The target, a TetR-like C-terminal domain-containing protein from an unclassified Mesorhizobium: AGKPAIYRWWPSKAALLLEVYQRQKRVEVPDTGRLEEDLVGFLKNLFTHWRETSSGSVFRSLIAEAQSDETAAAALADYSLGRRSHTGQIIERAKARGEIPAGVDSAVVADLIASFAWRHLLTNRLDEDEAAIGKAVNYVMRGIAAPAP

The starting design, a 93-residue minibinder: SKELEKAKKELEEKFKDKLADAKDVLKAAKKNGFKDASKYFKKVLDLVVDMAEDAKDFADKMKGDPDEAESFARKIFDKFIDAVLKLEDNYFN

Folding the sequences together gives this model.
Amino acid sequence: AGKPAIYRWWPSKAALLLEVYQRQKRVEVPDTGRLEEDLVGFLKNLFTHWRETSSGSVFRSLIAEAQSDETAAAALADYSLGRRSHTGQIIERAKARGEIPAGVDSAVVADLIASFAWRHLLTNRLDEDEAAIGKAVNYVMRGIAAPAP
Amino acid sequence: SKELEKAKKELEEKFKDKLADAKDVLKAAKKNGFKDASKYFKKVLDLVVDMAEDAKDFADKMKGDPDEAESFARKIFDKFIDAVLKLEDNYFN
Repeated sequence: AGKPAIYRWWPSKAALLLEVYQRQKRVEVPDTGRLEEDLVGFLKNLFTHWRETSSGSVFRSLIAEAQSDETAAAALADYSLGRRSHTGQIIERAKARGEIPAGVDSAVVADLIASFAWRHLLTNRLDEDEAAIGKAVNYVMRGIAAPAP
Repeated sequence: SKELEKAKKELEEKFKDKLADAKDVLKAAKKNGFKDASKYFKKVLDLVVDMAEDAKDFADKMKGDPDEAESFARKIFDKFIDAVLKLEDNYFN
């Protein structure tokens, strides 16, 4: 209890940044019943959120801090695993409704989607239009779709 | 104590000043649309970090009343974050 406030509140700058980020409103994930549409909508909503609030600046700074501080890197990794699981549930629902094969690795698909988003965040390309987002999602969909009848 | 109460008032003034600054920055961001908005949001983030540092400095200085000082500092910072995020919602949603 006698430790400096830095250890009790935020053991690192990244912990502060993560707390700020997690207090911001959640990004809405569409639930249209079609995976491709839901992923496109999710990416559009995420890019809008990052562009139109402080969340993009916060998350970009969090990633930067993680590159030079092991405690920060661990916090980001733990957070990212939770987000991967959450996004993976979208893919799991698509599997459950028979839209894509049961053998699809939902976590890997979630990683591909997140990787596309992080690259845009880190290179400040959050104005990506819907057609380009649609192409990226389509490539993922073609890779996980059932073989043609 | 008198020292604690004076320090609390000083932290509350920093809260008010930084919140007014954040409001001005967010207003400017809305006026200029979302083009180049990242630089305005970076300024907002800087204010949040500065407020966190002020709250920590307050708590560190008030060693004579450590639990009360820490509780007050955390409460003020939590209020600041909530206020800033509410301003963002009001201007952009």

The site on the target centred on a hydrophobic patch formed by Trp9, Trp10, Leu16, Leu17 and Val20. Around it lay Tyr7 and Arg8 in a loop, the charged Glu19 and Arg23 on a helix, and a largely polar stretch from Glu52 to Val58. The binder met this surface mainly with its second and third helices.

Every structure and outcome here reflects a computational model's picture of the interface, not an experiment. Each design was built from, and compared with, the best one so far, called the reference.

The first design made the replacement Phe77Trp in the binder's third helix, where phenylalanine had rested against the target's Trp10 and Leu16. Predicted affinity rose, and this became the reference. Tryptophan kept both partners, reached the target's Val20 and formed a hydrogen bond to its Glu19. The larger ring probably helped by covering more of the hydrophobic patch, while offering an NH group that phenylalanine lacks.

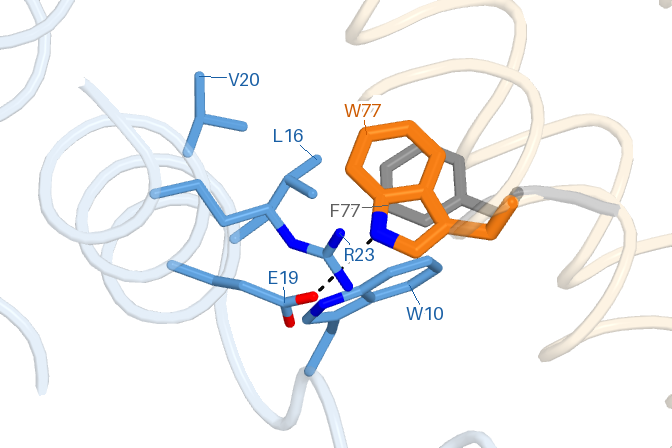
Phe77Trp beside target Trp10, Leu16, Glu19 and Val20, with the old side chain gray, the new one orange and target residues blue. Here and below, any dashes link polar atoms that lie close in one sampled model; the description keeps to bonds found in a majority of the models.

Ala73Phe and Asp78Thr came next, on the same helix. The alanine had only grazed target Ile6 and Trp9, while the aspartate had formed a salt bridge with target Arg23 despite lying near the like-charged Glu19. The design was predicted to bind far more weakly. Phenylalanine pressed against target Ile6, Trp9 and Trp10, but threonine gave up the salt bridge, and binder Glu70 lost its hydrogen bond to Trp9. Crowding or the missing charge could each have been responsible.

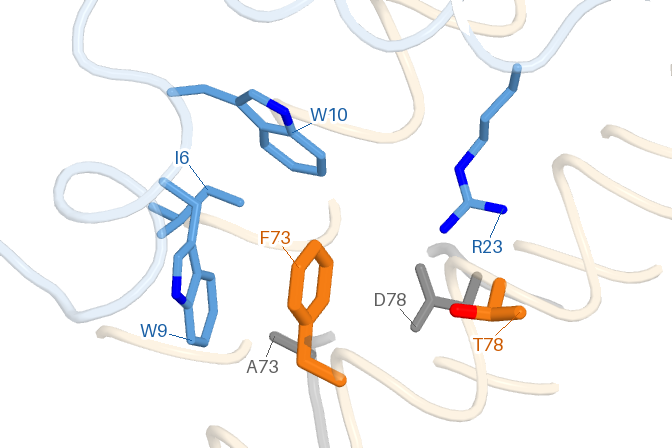
Ala73Phe and Asp78Thr with target Ile6, Trp9, Trp10 and Arg23.

In the binder's second helix, Phe41Leu was paired with Lys42His. The phenylalanine had lain across target Glu52, Thr53 and Ser54, and the lysine had brushed Ser57. Predicted affinity fell steeply. Leucine retained only Ser54, and histidine scarcely reached target Ser57 and Ser61. A broad, flat ring may cover this stretch better than a smaller branched side chain, although neither replacement was tested alone.

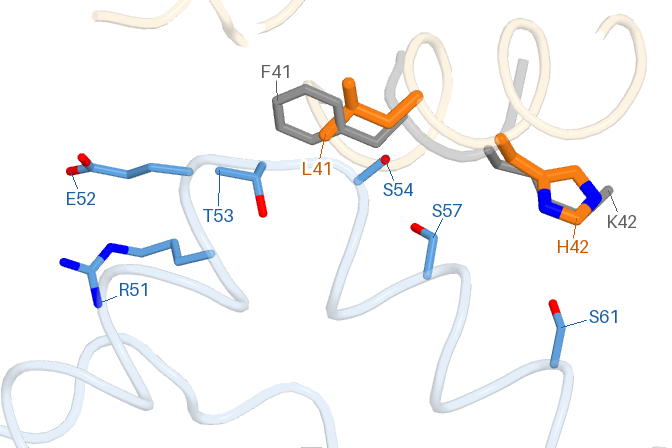
Phe41Leu and Lys42His with target Glu52, Thr53, Ser54, Ser57 and Ser61.

Ala52Gly removed a methyl group from the second helix that had nestled against target Trp10 and Leu16. Predicted affinity was much lower. Glycine hardly met Trp10, the binder shifted, and contacts with target Ile6, Tyr7 and Ser57 disappeared. The methyl probably helped seat the helix on the patch, and glycine's flexibility may also have made the helix less stable.

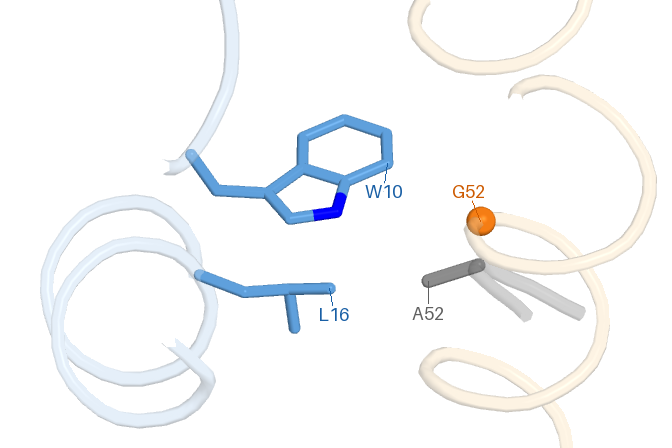
Ala52Gly with target Trp10 and Leu16.

Lys42Gln and Val48Ile changed second-helix residues that had made only glancing contact with target Ser57 and Val20, respectively. The pair was predicted to boost binding, and both joined Trp77 in the reference. Gln42 made a backbone hydrogen bond with Ser57 and Ile48 settled against Val20, although binder Ala59 and Asp60 lost contact with target Ile6 and Tyr7. Isoleucine's extra carbon plausibly closed a hydrophobic gap, but the credit could belong to either replacement.

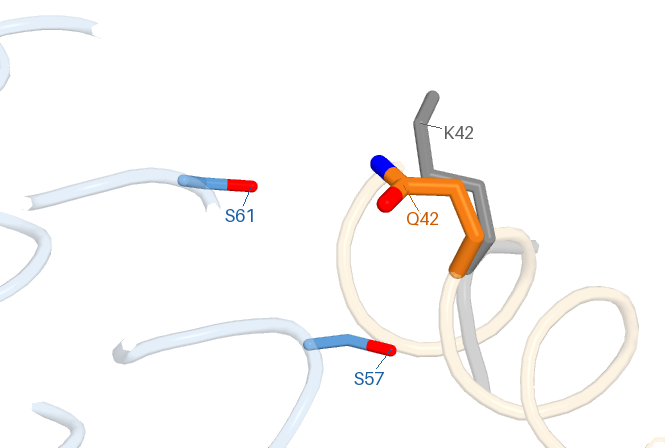
Lys42Gln with target Ser57 and Ser61.

Leu45Val shortened a second-helix side chain that had leaned on target Leu17, Ser57 and Val58. This design was far inferior by the score, and the model could not place it reliably on the target, so no new contacts could be read. Valine is also hydrophobic, but it has less reach and branches next to the backbone, which suits helices less well. Either difference may have mattered.

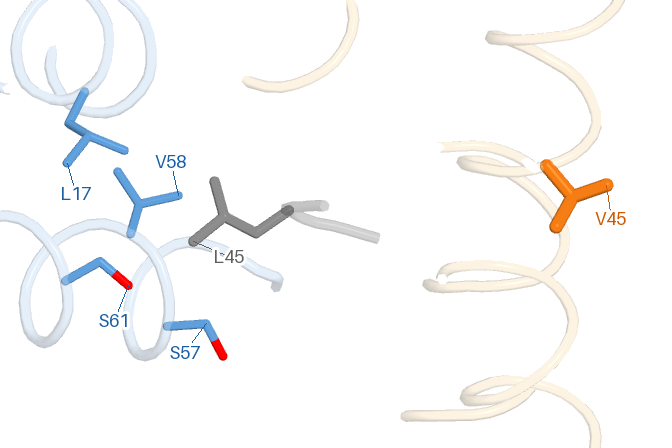
Leu45Val, superimposed on the reference pose, with target Leu17, Ser57, Val58 and Ser61.

Another design combined Ala52Gly with Lys56Gln, one helical turn away. The alanine had contacted target Trp10 and Leu16, and the lysine target Ile6. Predicted affinity fell a long way. Glutamine lay against target Ala5 and Trp9, but glycine merely skimmed Ile6, and binder Trp77 came away from target Val20. Given the result for Ala52Gly alone, the glycine was the likelier cause.

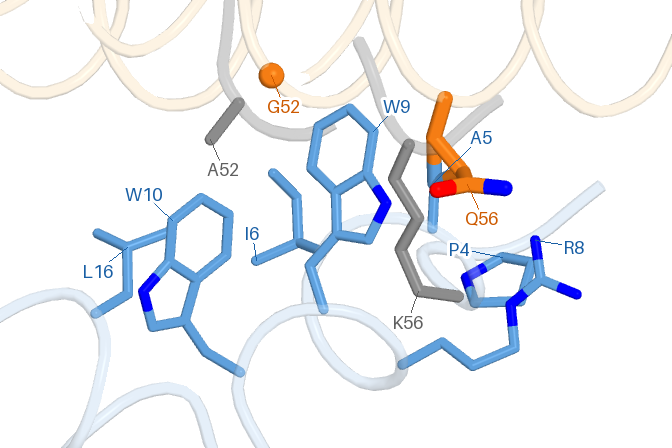
Lys56Gln and Ala52Gly with target Ala5, Ile6, Trp9, Trp10 and Leu16.

Val44Leu and Ala52Ile enlarged two second-helix residues, the valine having just reached target Ser54 and the alanine having sat against Trp10 and Leu16. The result was predicted to bind much more weakly, and no dependable arrangement of the complex emerged. Isoleucine may have been too bulky for the space. Together with the glycine results, this suggested a close fit around binder Ala52, though Val44Leu could also have contributed.

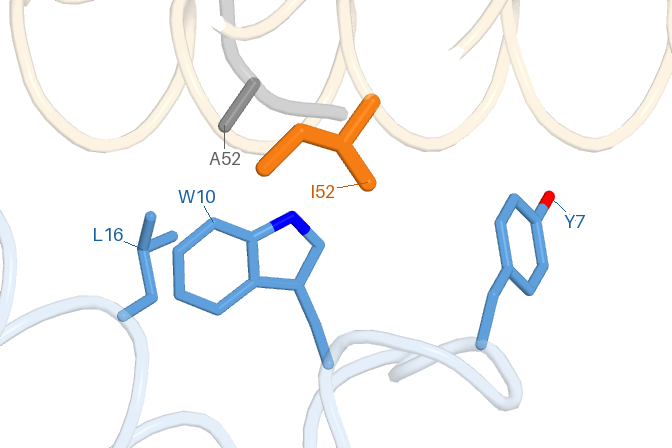
Ala52Ile with target Tyr7, Trp10 and Leu16.

Arg74Ser replaced a third-helix arginine that had lain along target Trp9 and formed a salt bridge with Glu19, close to the target's own positive Arg23. Predicted affinity was lower. Serine kept only a faint contact with Trp9. Any relief from charge repulsion was apparently outweighed by losing the salt bridge and the long side chain's packing.

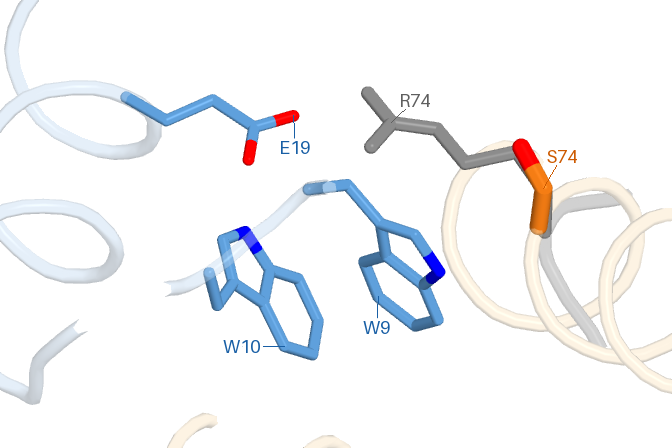
Arg74Ser with target Trp9, Trp10 and Glu19.

Phe41Ser and Ile81Glu altered both contacting helices. The phenylalanine had covered target Glu52 through Ser54, and the isoleucine had touched target Val20 and Arg23. Together they were predicted to diminish binding greatly. Serine hydrogen-bonded to target Ser57, and glutamate formed a salt bridge with Arg23 but sat near the negative target Glu19. The new polar interactions probably could not repay the lost hydrophobic packing, since polar groups must give up water to form them.

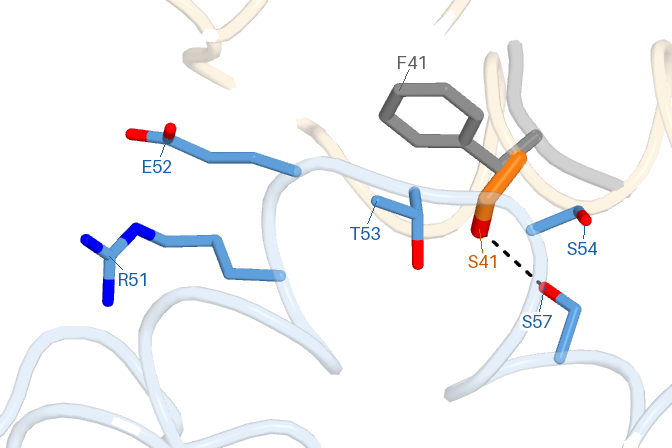
Phe41Ser with target Glu52, Thr53, Ser54 and Ser57.

Glu53Asp and Lys56Gln in the second helix were combined with Glu70Ser in the third. Binder Glu53 had had no consistent partner, Lys56 had touched target Ile6, and Glu70 had contacted target Ala5 and Trp9 while forming a salt bridge with Arg8. Predicted affinity was higher, and all three were carried forward. Asp53 hydrogen-bonded to target Tyr7, Ser70 to target Trp9, and Gln56 to the backbone of target Arg8 while resting against Tyr7 and Arg8. Binder Ala55 and Ala59 also gained contacts with this loop. Shorter polar side chains may have let it draw closer, though their separate contributions were not resolved.

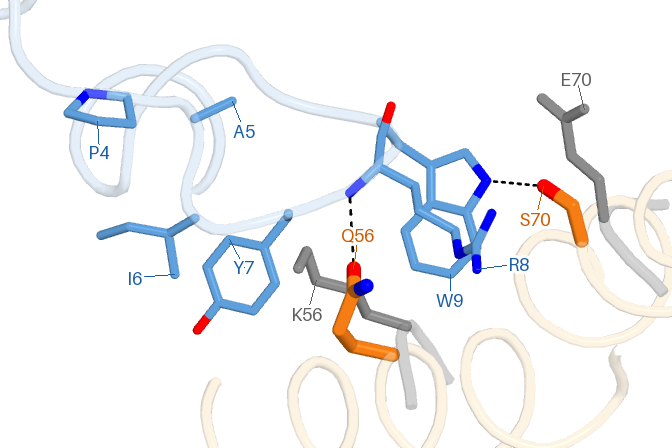
Lys56Gln and Glu70Ser with the target segment from Pro4 to Trp9.

Arg74Lys and Leu85Gln were then made in the third helix of the new reference. The arginine had engaged target Trp9 and Glu19, and the leucine target Arg23 and Gln24. By the score, this design was greatly inferior. Lysine stayed on Trp9 and near Arg23 but lost the salt bridge to Glu19, while glutamine made only marginal contacts. The binder shifted, and its Asp53 lost the hydrogen bond to target Tyr7. Positive charge alone seemed not to reproduce arginine's geometry, although removing the leucine may have mattered as much.

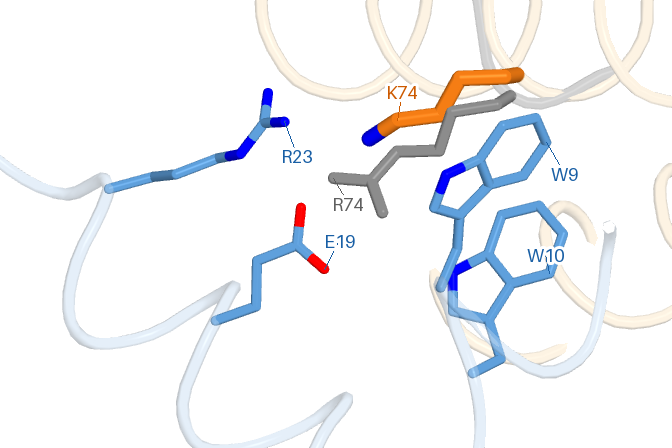
Arg74Lys with target Trp9, Trp10, Glu19 and Arg23.

Phe34Leu, in a binder loop, accompanied Leu45Val. The phenylalanine had rested on target Glu52, and the leucine on target Ser57 and Val58. Predicted affinity fell sharply, and the binder's position was too uncertain to interpret. Leu45Val alone had done the same in an earlier reference, so little could be inferred about Phe34Leu.

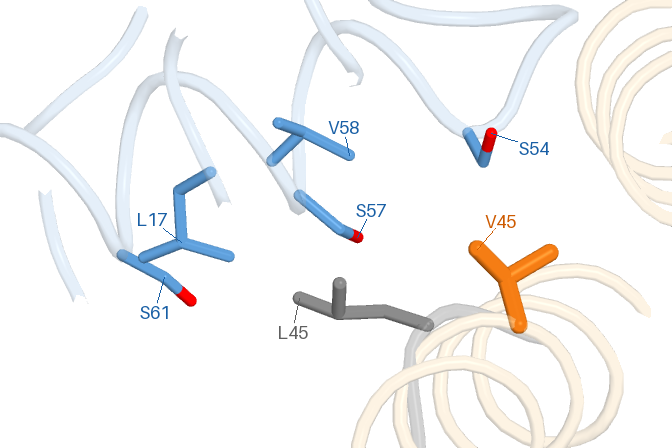
Leu45Val, overlaid on the reference pose, with target Leu17, Ser54, Ser57 and Val58.

Gln42Met was joined by Asp53Glu, which restored the starting residue there. In this reference the glutamine had only grazed target Ser57 and Ser61, while the aspartate had hydrogen-bonded to target Tyr7. The design was predicted to bind more weakly. Methionine made fuller contact with Ser57, but glutamate found no lasting partner, and binder Val44 left target Ser54. Aspartate's shorter length may have positioned its carboxylate better for Tyr7, though an effect of methionine could not be excluded.

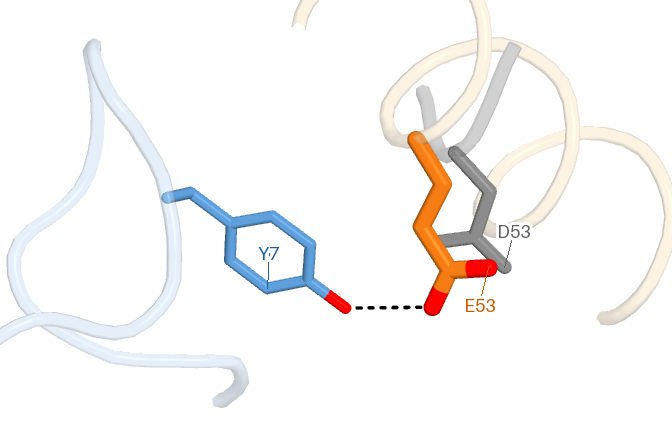
Asp53Glu with target Tyr7.

Leu45Val was also made alone in this reference, where the leucine had contacted target Ser57 and Val58. Predicted affinity was again far lower, with no trustworthy placement of the binder. The added hydrogen bonds to the target's Tyr7 to Trp9 loop apparently could not compensate for shortening this side chain.

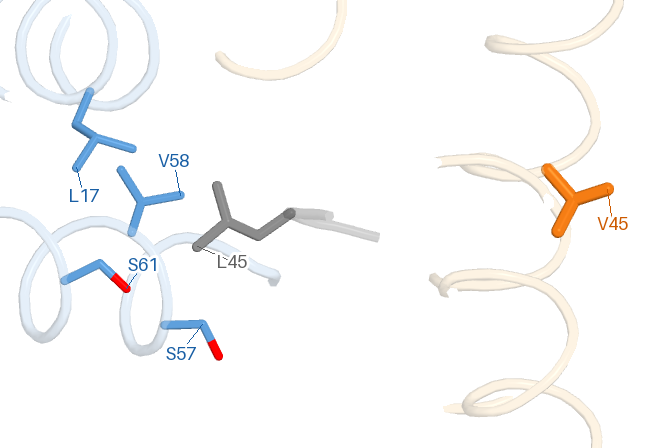
Leu45Val, mapped onto the reference pose, with target Leu17, Ser57, Val58 and Ser61.

The best design overall carried Lys42Gln, Val48Ile, Glu53Asp, Lys56Gln, Glu70Ser and Phe77Trp. It was far superior to the start by the score, and its interface was predicted with confidence.

Its sequence: SKELEKAKKELEEKFKDKLADAKDVLKAAKKNGFKDASKYFQKVLDLIVDMADDAQDFADKMKGDPDEASSFARKIWDKFIDAVLKLEDNYFN

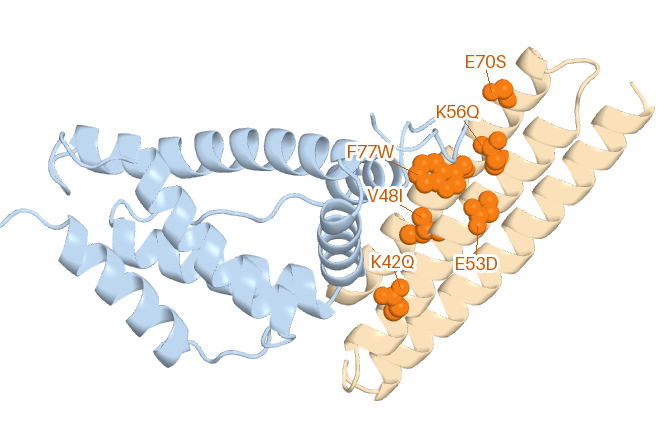
The final complex, with the target pale blue, the binder pale orange and side chains that differ from the start as orange spheres.

Against this target, the predictions favored a closely fitted hydrophobic centre: tryptophan at binder position 77 over target Trp10, Leu16 and Val20, alanine at 52, and leucine at 45 against target Ser57 and Val58. Designs with several replacements also supported, less directly, isoleucine at binder positions 48 and 81, phenylalanine at 41 and leucine at 85.

Around that centre, they favored polar side chains of suitable length, with binder Asp53, Gln56 and Ser70 as a set hydrogen-bonding to the target's Tyr7 to Trp9 loop, and binder Arg74 spanning target Trp9 and Glu19. The best design also retained Asp78 and Asp82 against target Arg23 and Glu88 against target Ser54, though none was tested alone. The predictions argued most clearly against valine at binder position 45, glycine at 52 and serine at 74, and more tentatively against added bulk at 52 or 73 and against trading hydrophobic packing at 41, 81 or 85 for polar groups.